# Shaping a minibinder for a NifU domain protein

## The starting interface

The target is a nitrogen-fixing NifU domain protein, possibly a single domain of it, and the binder is a 65-residue minibinder.

Target sequence: MIDDLYSAKILTLVANMPRAGRLPAPDASSEKVAKLCGSKITVDVVVEDGKVVDFAQDVSACALGQAAAAILGRNVIGADLSDIELARDSLTAMLKTNGSPPAGRFAELAVLEPVKDYPARHASTLLAFEATVEAVRKATGAAETRTSTAGAA

Starting design: MSEAYRKLRRLARRTPGGEVFDAPDPETGRLALVFSERNPDTGTTLAFFLDDRFNVLRIAEYPLN

Backbone model:
């Protein structure tokens, strides 16, 4: 039922959006839009040694997308790209293919399991993680090296 | 102004088409907090009547114009 979707837990999570805003000098940024519901999230990251050390997000989303962003913001410091990609993939599976809830640092995402019954909300719910995967990929790819020289030992 | 109301206002500001207001609960006559957002599955408006602890007291759905 729709009331299972909007539990007090969900509403409490979104009341205090972690890391709301923008960073003054990020290594990379990403903006993602879910046009069906009008959601837009912009993520800024600073990455050191392959790990997120600073993070901000400017969130405009339904309450479910805001809850996903809140869980991301609470847990993203110290994550590497594979942690975030696994969370995005596990969340996608939980929502779309009846997969097990995400585990590890983003295990709070399990509260969003009822969203599986609301396909129009899936894009908004994934948006923060999609934006963050892209931002961290850019930040780690921004140091793109010249290809190593053929013939070097 | 209650802490719950302030929290719901922040939620609504981040919600496209989101609104928060006070309205009497038709069952009790007491003021309740109402949060509303668009239901993208049906194109209707969902309105959640809440107490100050975020318990859902009533759900209303308004049809398209």
């Amino acid at each position: 039922m729709i009331d299972d979707l909007y539990s007090a837990k969900i509403l409490t999570l979104v009341a205090n959006m972690p890391r709301a805003g923008r960073l003054p000098a990020p290594d990379a940024s990403s903006e993602k839009v879910a046009k069906l519901c009008g959601s837009k999230i912009t993520v800024d990251v600073v990455v050191e040694d392959g790990k997120v050390v600073d993070f901000a997000q400017d969130v405009s989303a339904c309450a479910l997308g805001q809850a996903a962003a809140a869980i991301l913001g609470r847990n993203v410091i110290g994550a590497d790209l594979s942690d975030i990609e696994l969370a995005r993939d596990s969340l996608t599976a939980m929502l779309k293919t009846n997969g097990s809830p995400p585990a590890g640092r983003f295990a709070e995402l399990a509260v969003l399991e009822p969203v599986k019954d609301y396909p129009a909300r899936h894009a908004s719910t994934l948006l923060a993680f999609e934006a963050t995967v892209e931002a961290v990929r850019k930040a780690t790819g921004a140091a793109e090296t010249r290809t190593s020289t053929a013939g070097a030992a | 102004m209650s802490e719950a109301y302030r929290k719901l206002r922040r939620l609504a500001r981040r919600t496209p088409g989101g609104e928060v207001f006070d309205a009497p609960d038709p069952e009790t006559g007491r003021l309740a907090l109402v949060f509303s957002e668009r239901n993208p599955d049906t194109g209707t408006t969902l309105a959640f009547f809440l107490d100050d602890r975020f318990n859902v007291l009533r759900i209303a759905e308004y049809p398209l114009n």

All structures here are computed rather than measured, and every verdict on binding is a prediction drawn from the modeled interface.

The binder's first helix and the following loop lie against target Val14, Ala15, Met17, Ala61, Ala63 and Gln66, with binder Arg14 and Thr15 both hydrogen bonding to Gln66. Binder Leu46, Phe48, Leu50, Phe54 and Ile59 cover target Ile2, Asp3, Tyr6, Ala8 and Leu11. Binder Glu37 hydrogen bonds to target Tyr6 and forms a salt bridge with target Arg121, while binder Pro40 and Asp41 rest against target Tyr118, Ala120 and Arg121.

Each trial mutates the reference, the best design so far, and is compared with it.

## The binder's loops and first helix

Problem 1. What happens with Thr15→Ile/Thr42→Asp/Phe54→Asn?

Solution. The variant is less likely to bind, by the model, and is dropped. It has no reliable pose. Isoleucine lacks the hydroxyl that loop residue Thr15 offers target Gln66, and asparagine is a small, polar substitute for a ring lying on target Ala8 and Leu11. Thr42 has no steady contact to lose. The blame cannot be divided here.

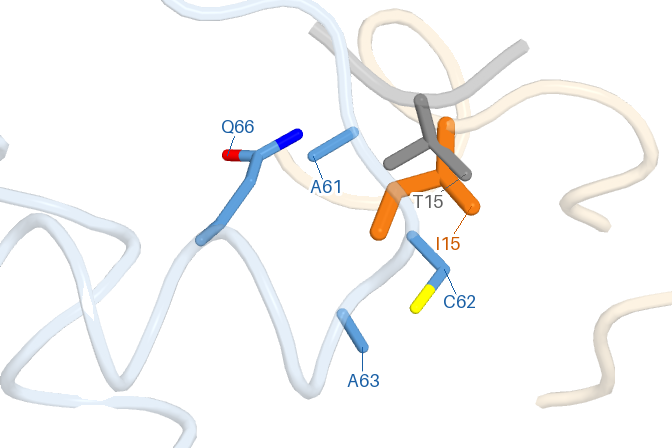
Thr15→Ile near target Ala61, Cys62, Ala63 and Gln66, with the old side chain gray, the new one orange and target residues blue. Throughout, dashed lines are the polar contacts of just the one model drawn; the text goes by what most predictions agree on, which may be fewer bonds.

Problem 2. How does Asp41→Glu/Val56→Ile/Ala60→Val fare?

Solution. It comes out ahead in the prediction and becomes the reference. Glu41 keeps the loop's contact with target Tyr118 and adds Ala120. Where Val56 only grazes target Tyr6, Ile56 packs against target Leu11, although binder Leu50 loses its hold there. Position 60 stays off the interface. Longer reach at 41 or 56 may explain the gain.

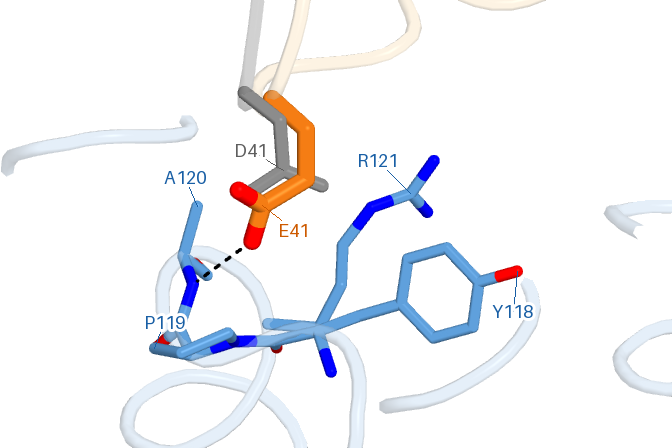
Asp41→Glu beside target Tyr118, Pro119, Ala120 and Arg121.

Problem 3. What should we expect from Lys7→Gln/Arg10→Ala/Phe49→Tyr?

Solution. The set is predicted to be beneficial and is carried forward. In the helix, Gln7 rests on target Ala15 as lysine does, while Ala10 gives up arginine's hydrogen bonds to target Ala15 and Asn16. Position 49 makes no lasting contact. Binder Leu50 regains target Leu11, and Ile56 adds target Ser7. Arg10's bonds appear dispensable, but no single mutation can claim the credit.

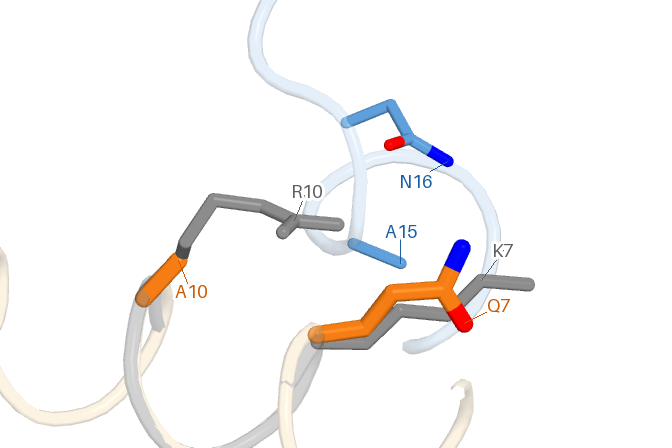
Lys7→Gln/Arg10→Ala beside target Ala15 and Asn16.

## The helix and the strands

Problem 4. Where does Arg14→Met/Phe54→Leu/Ile59→Lys land?

Solution. Far behind in the prediction, so the reference stands. At the helix end, Met14 keeps the main-chain bonds and packs on target Met17 and Gln66. It loses arginine's side-chain hydrogen bonds to target Gln66 and the Val14 backbone, and its contact with target Val59. Leu54 holds target Leu11 but not Ala15, and Lys59 still touches target Asp3. Binder Glu37, Glu41 and Leu50 also shed contacts. The missing guanidinium group is a plausible cause, though not an isolated one.

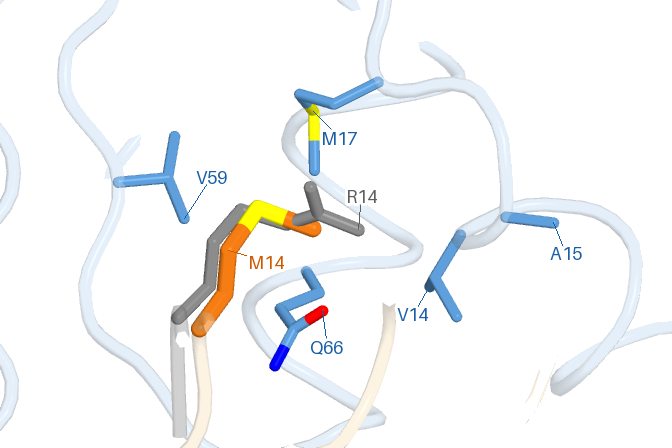
Arg14→Met among target Val14, Ala15, Met17, Val59 and Gln66.

Problem 5. What is the effect of Gln7→Ala/Leu46→Met/Ile59→Arg?

Solution. It is computed to be unfavorable and is set aside. Ala7 still meets target Ala15. On the strands, Arg59 gains a salt bridge and a hydrogen bond with target Asp3, while Met46 nearly loses the packing that leucine has on target Ile2. Perhaps an exposed charge pair cannot repay lost hydrophobic contact.

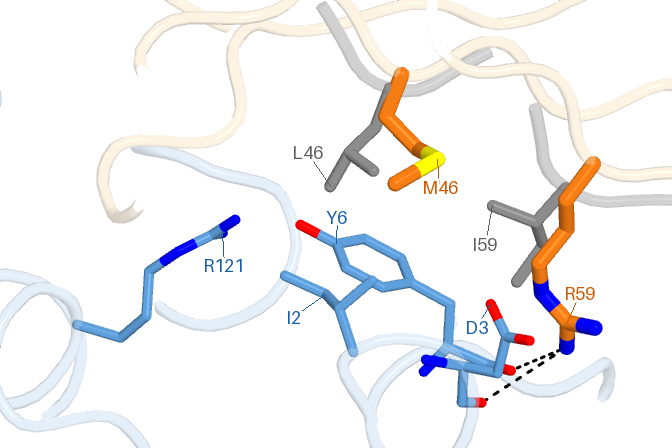
Ile59→Arg/Leu46→Met with target Ile2, Asp3, Tyr6 and Arg121.

Problem 6. What does Arg14→Leu/Thr15→Val/Arg38→Leu do?

Solution. It is predicted to diminish binding sharply and is discarded. The model finds no convincing placement. Neither Leu14 nor Val15 can offer target Gln66 a side-chain hydrogen bond, whereas Arg38 only brushes target Arg121 to begin with. The inference is that this site needs polar partners, and hydrophobic bulk is not enough.

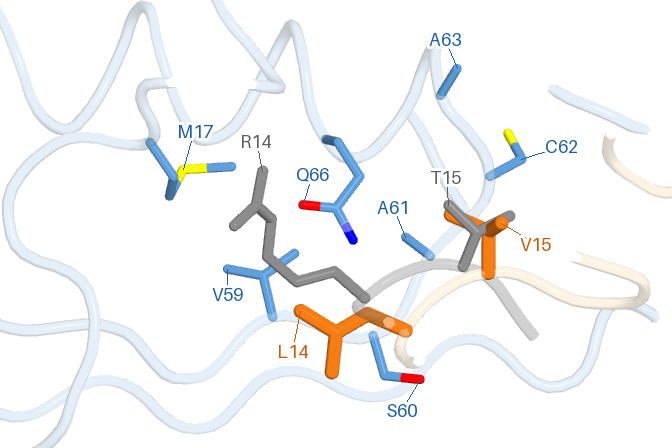
Arg14→Leu/Thr15→Val near target Met17, Val59, Ala61 and Gln66.

## Around binder positions 14 and 39 to 41

Problem 7. What follows from Glu41→Met alone?

Solution. The mutation is predicted to be deleterious and is not kept. In the reference, Glu41 packs on target Tyr118, Ala120 and Arg121 and forms a salt bridge with that arginine. Met41 retains only Ala120, and binder Glu37 stops packing on target Tyr6. Methionine is similarly long, so the carboxylate is probably what matters.

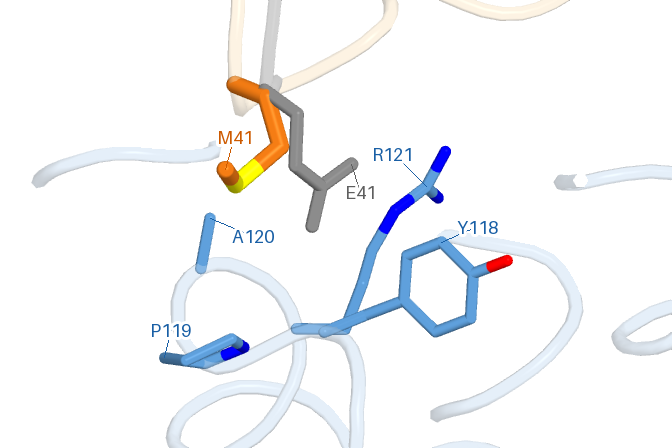
Glu41→Met beside target Tyr118, Ala120 and Arg121.

Problem 8. How about Glu41→Ile/Asn55→Arg/Ile59→Val?

Solution. By the model, this variant is much less likely to bind, and the reference stays. No dependable pose emerges. Ile41 cannot pair with target Arg121, Val59 shortens a side chain that lies on target Asp3, and Arg55 replaces a residue that hardly reaches target Ala8. Losing the acid fits the previous trial, but the other mutations may contribute.

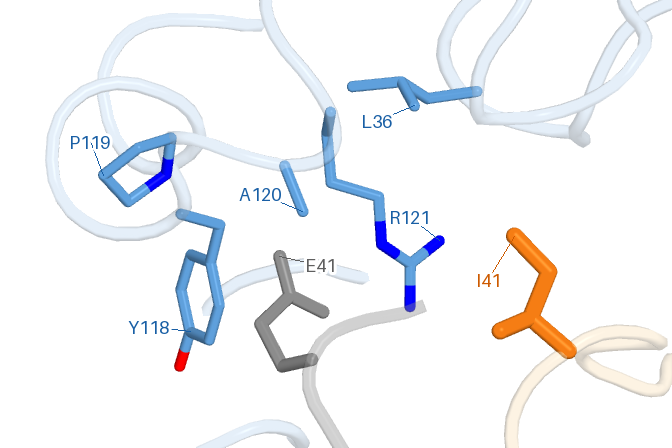
Glu41→Ile, with the variant laid onto the earlier design's pose, near target Leu36, Tyr118, Ala120 and Arg121.

Problem 9. Which way does Gln7→Leu/Arg14→Gln/Asn39→Asp go?

Solution. It is computed to be strongly unfavorable and is dropped, with no trustworthy pose. In the reference, Gln7 lies on target Ala15 and Asn39 grazes target Arg121. Gln14 is polar but shorter than arginine and uncharged, so it may be unable to bridge target Val14 and Gln66. Each Arg14 replacement so far accompanies a large predicted loss, always alongside other mutations.

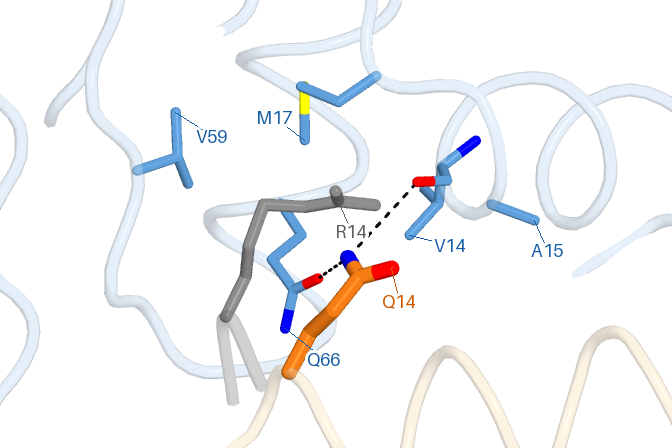
Arg14→Gln among target Val14, Ala15, Met17, Val59 and Gln66.

Problem 10. What does the model make of Pro40→Glu?

Solution. The variant falls far behind in the prediction and is rejected. Pro40 packs on target Ala120 and Arg121, but Glu40 only skims target Leu36 as the pose shifts. Binder Glu37 leaves target Tyr6 and binder Glu41 leaves target Tyr118, and new contacts with target Cys62, Leu36 and Arg121 do not compensate. Proline's rigid ring probably both packs and shapes this loop.

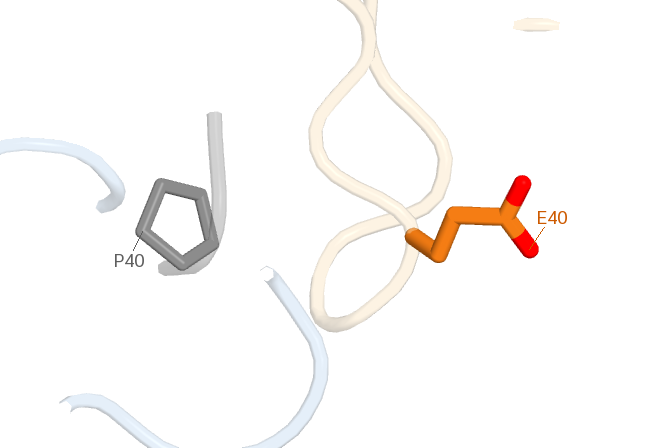
Pro40→Glu, with the old binder laid onto the new pose and no target residue close enough to draw.

## The binder's sheet and its loops

Problem 11. What comes of Phe48→Lys?

Solution. It is predicted to be severely deleterious, and the reference is unchanged. Phe48 packs from its strand against target Tyr6, while the lysine variant cannot be placed with confidence. Burying a charge against that ring is likely to be costly.

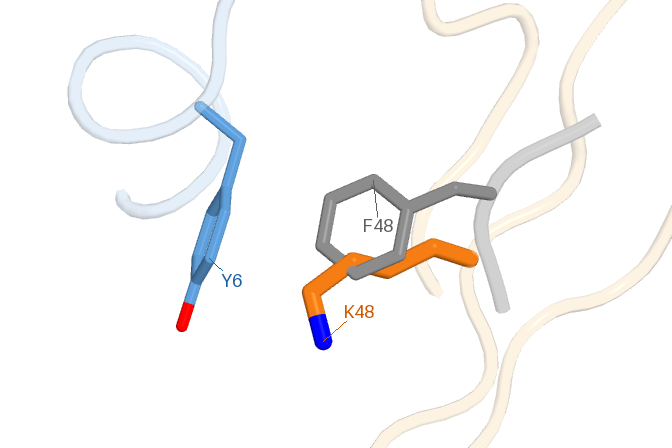
Phe48→Lys beside target Tyr6.

Problem 12. And Phe54→Asn on its own?

Solution. This mutation is predicted to diminish binding, so Phe54 stays. Its ring covers target Leu11 and Ala15, which asparagine scarcely reaches. Binder Glu37, Pro40 and Ile56 also lose some packing. The patch seems to favor a sizable nonpolar partner, which may account for part of the first trial's result.

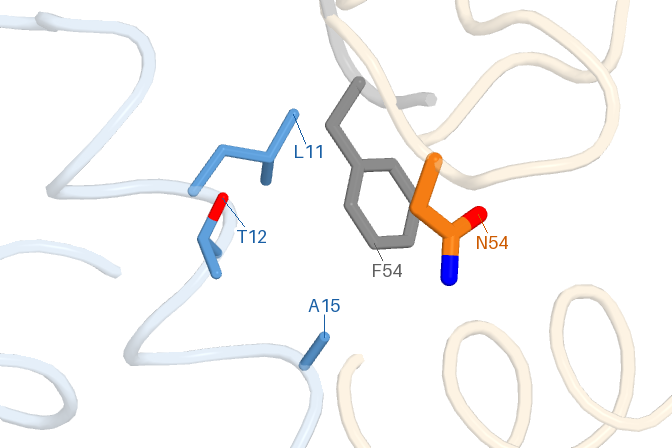
Phe54→Asn facing target Leu11, Thr12 and Ala15.

Problem 13. What does Gly43→Asp bring?

Solution. The variant is more likely to bind, by the model, and becomes the reference. Neither residue makes steady contact with the target from this strand position, so the contacts do not explain the gain.

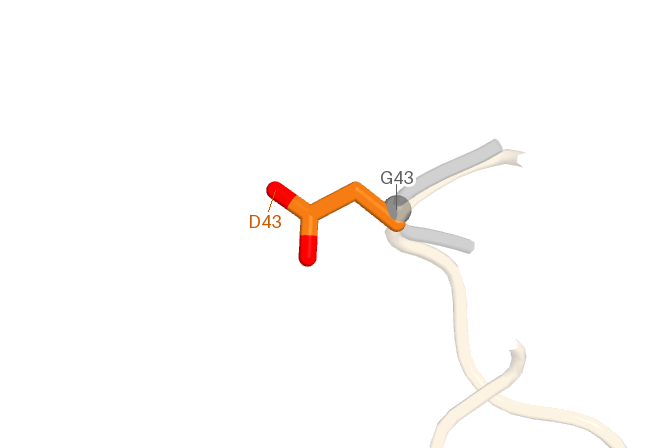
Gly43→Asp, with no target residue close enough to draw.

Problem 14. How does Phe48→Ile compare?

Solution. It is predicted to boost binding and is carried forward. Ile48 still packs on target Tyr6, and binder Ile59 moves from target Asp3 onto that tyrosine. Binder Asn39 loses a hydrogen bond to target Arg121. Taken with the lysine result, this suggests position 48 needs hydrophobicity rather than a ring. Isoleucine also suits a strand and may leave room for Ile59.

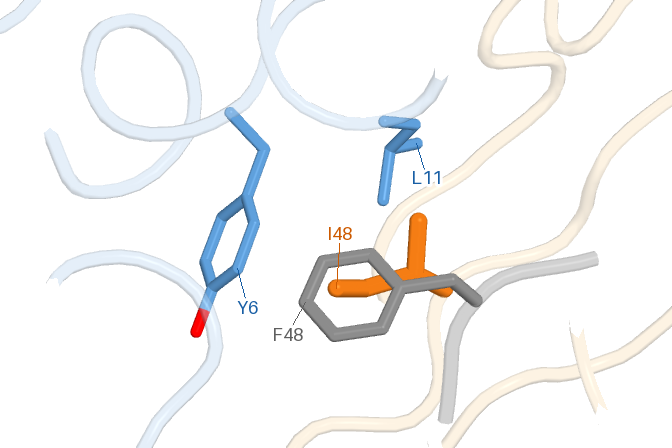
Phe48→Ile near target Tyr6 and Leu11.

Problem 15. What results from Leu33→Pro/Leu46→Ile/Phe54→Leu?

Solution. The set is predicted to be neutral and is not adopted. Position 33 stays off the interface, and Ile46 preserves leucine's packing on target Ile2 and Tyr6. Leu54 only brushes target Leu11 and Ala15, where phenylalanine covers both and Thr12 too. Binder Arg14, Phe35 and Leu50 also lose some packing. The contacts do not show why these losses cost so little.

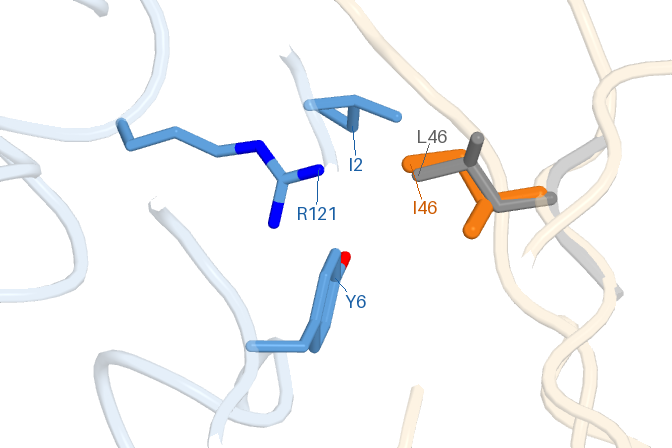
Leu46→Ile near target Ile2, Tyr6 and Arg121.

Problem 16. What happens with Glu41→Lys?

Solution. It is computed to be highly unfavorable and is discarded. In this reference, Glu41 packs on target Tyr118 and Ala120 and hydrogen bonds to the Ala120 backbone. Lys41 merely grazes target Leu36. Binder Glu37 loses target Tyr6 and binder Phe35 loses target Ala63, although Ile59 gains target Ile2 and Asp3. Repulsion from target Arg121 would explain why a positive charge fares worse than neutral methionine.

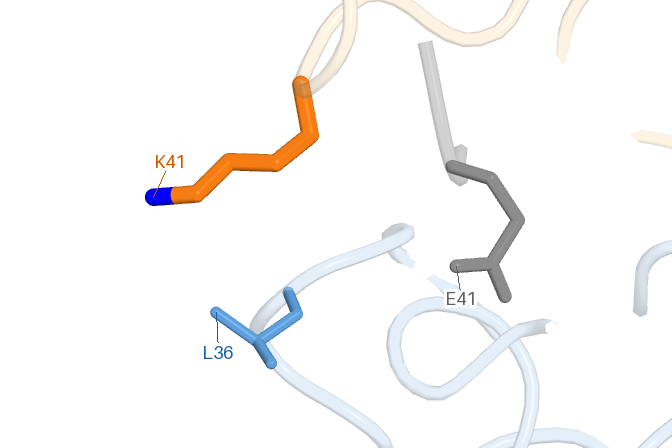
Glu41→Lys near target Leu36, with the old binder laid onto the new pose.

Problem 17. How does Met1→Arg/Phe54→Leu/Leu64→Ala turn out?

Solution. It comes out about level in the prediction, and the reference stands. Positions 1 and 64 have no steady contact before or after. Leu54 again gives up target Thr12 and only skims target Leu11 and Ala15. Leucine thus seems tolerated where asparagine is not, which points toward Arg14→Met or Ile59→Lys in the fourth trial.

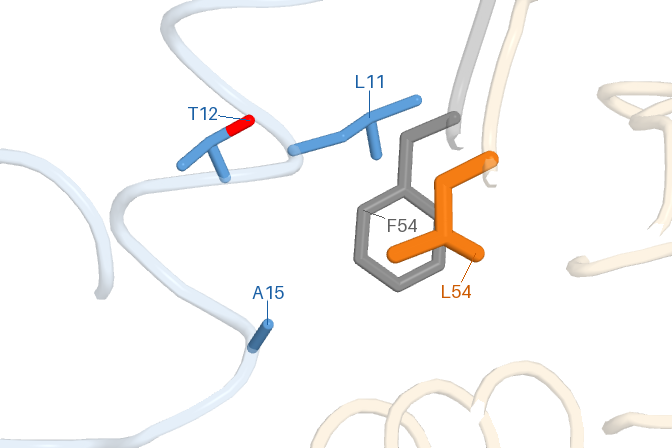
Phe54→Leu facing target Leu11, Thr12 and Ala15.

## The resulting interface

The best design is the one from trial 14. It carries Lys7→Gln/Arg10→Ala/Asp41→Glu/Gly43→Asp/Phe48→Ile/Phe49→Tyr/Val56→Ile/Ala60→Val and is far more likely to bind than the start, by the model, with a confidently predicted interface.

Final design: MSEAYRQLRALARRTPGGEVFDAPDPETGRLALVFSERNPETDTTLAIYLDDRFNILRIVEYPLN

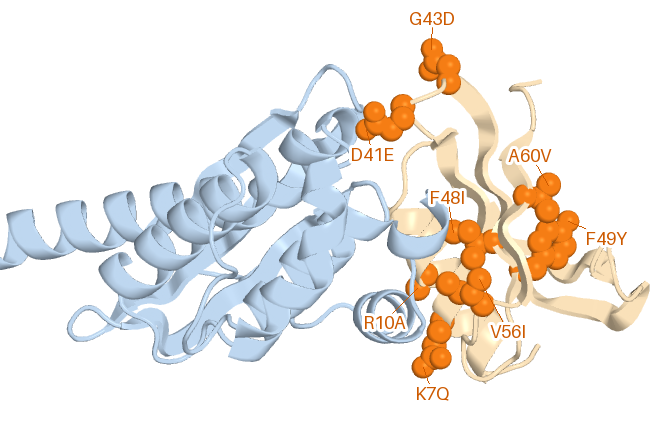
The final complex, with the target pale blue, the binder pale orange and side chains that differ from the start as orange spheres.

## What the target wants

Around target Gln66, the predictions favor binder Arg14 and Thr15 as hydrogen-bonding partners, though neither is mutated alone. Near target Tyr118, Ala120 and Arg121, they favor proline at binder position 40 and glutamate at 41. Binder Glu37, never mutated, links target Tyr6 with Arg121.

Over target Ile2, Tyr6 and Leu11, they favor nonpolar binder side chains: leucine or isoleucine at 46, isoleucine at 48, 56 and 59, Leu50, and phenylalanine or perhaps leucine at 54. They also favor aspartate at binder position 43, for reasons the contacts leave open.

In the binder, they weigh against lysine at 41 or 48, a nonpolar residue at 41, glutamate at 40 and asparagine at 54, and, less certainly, against replacing Arg14 or removing Thr15's hydroxyl.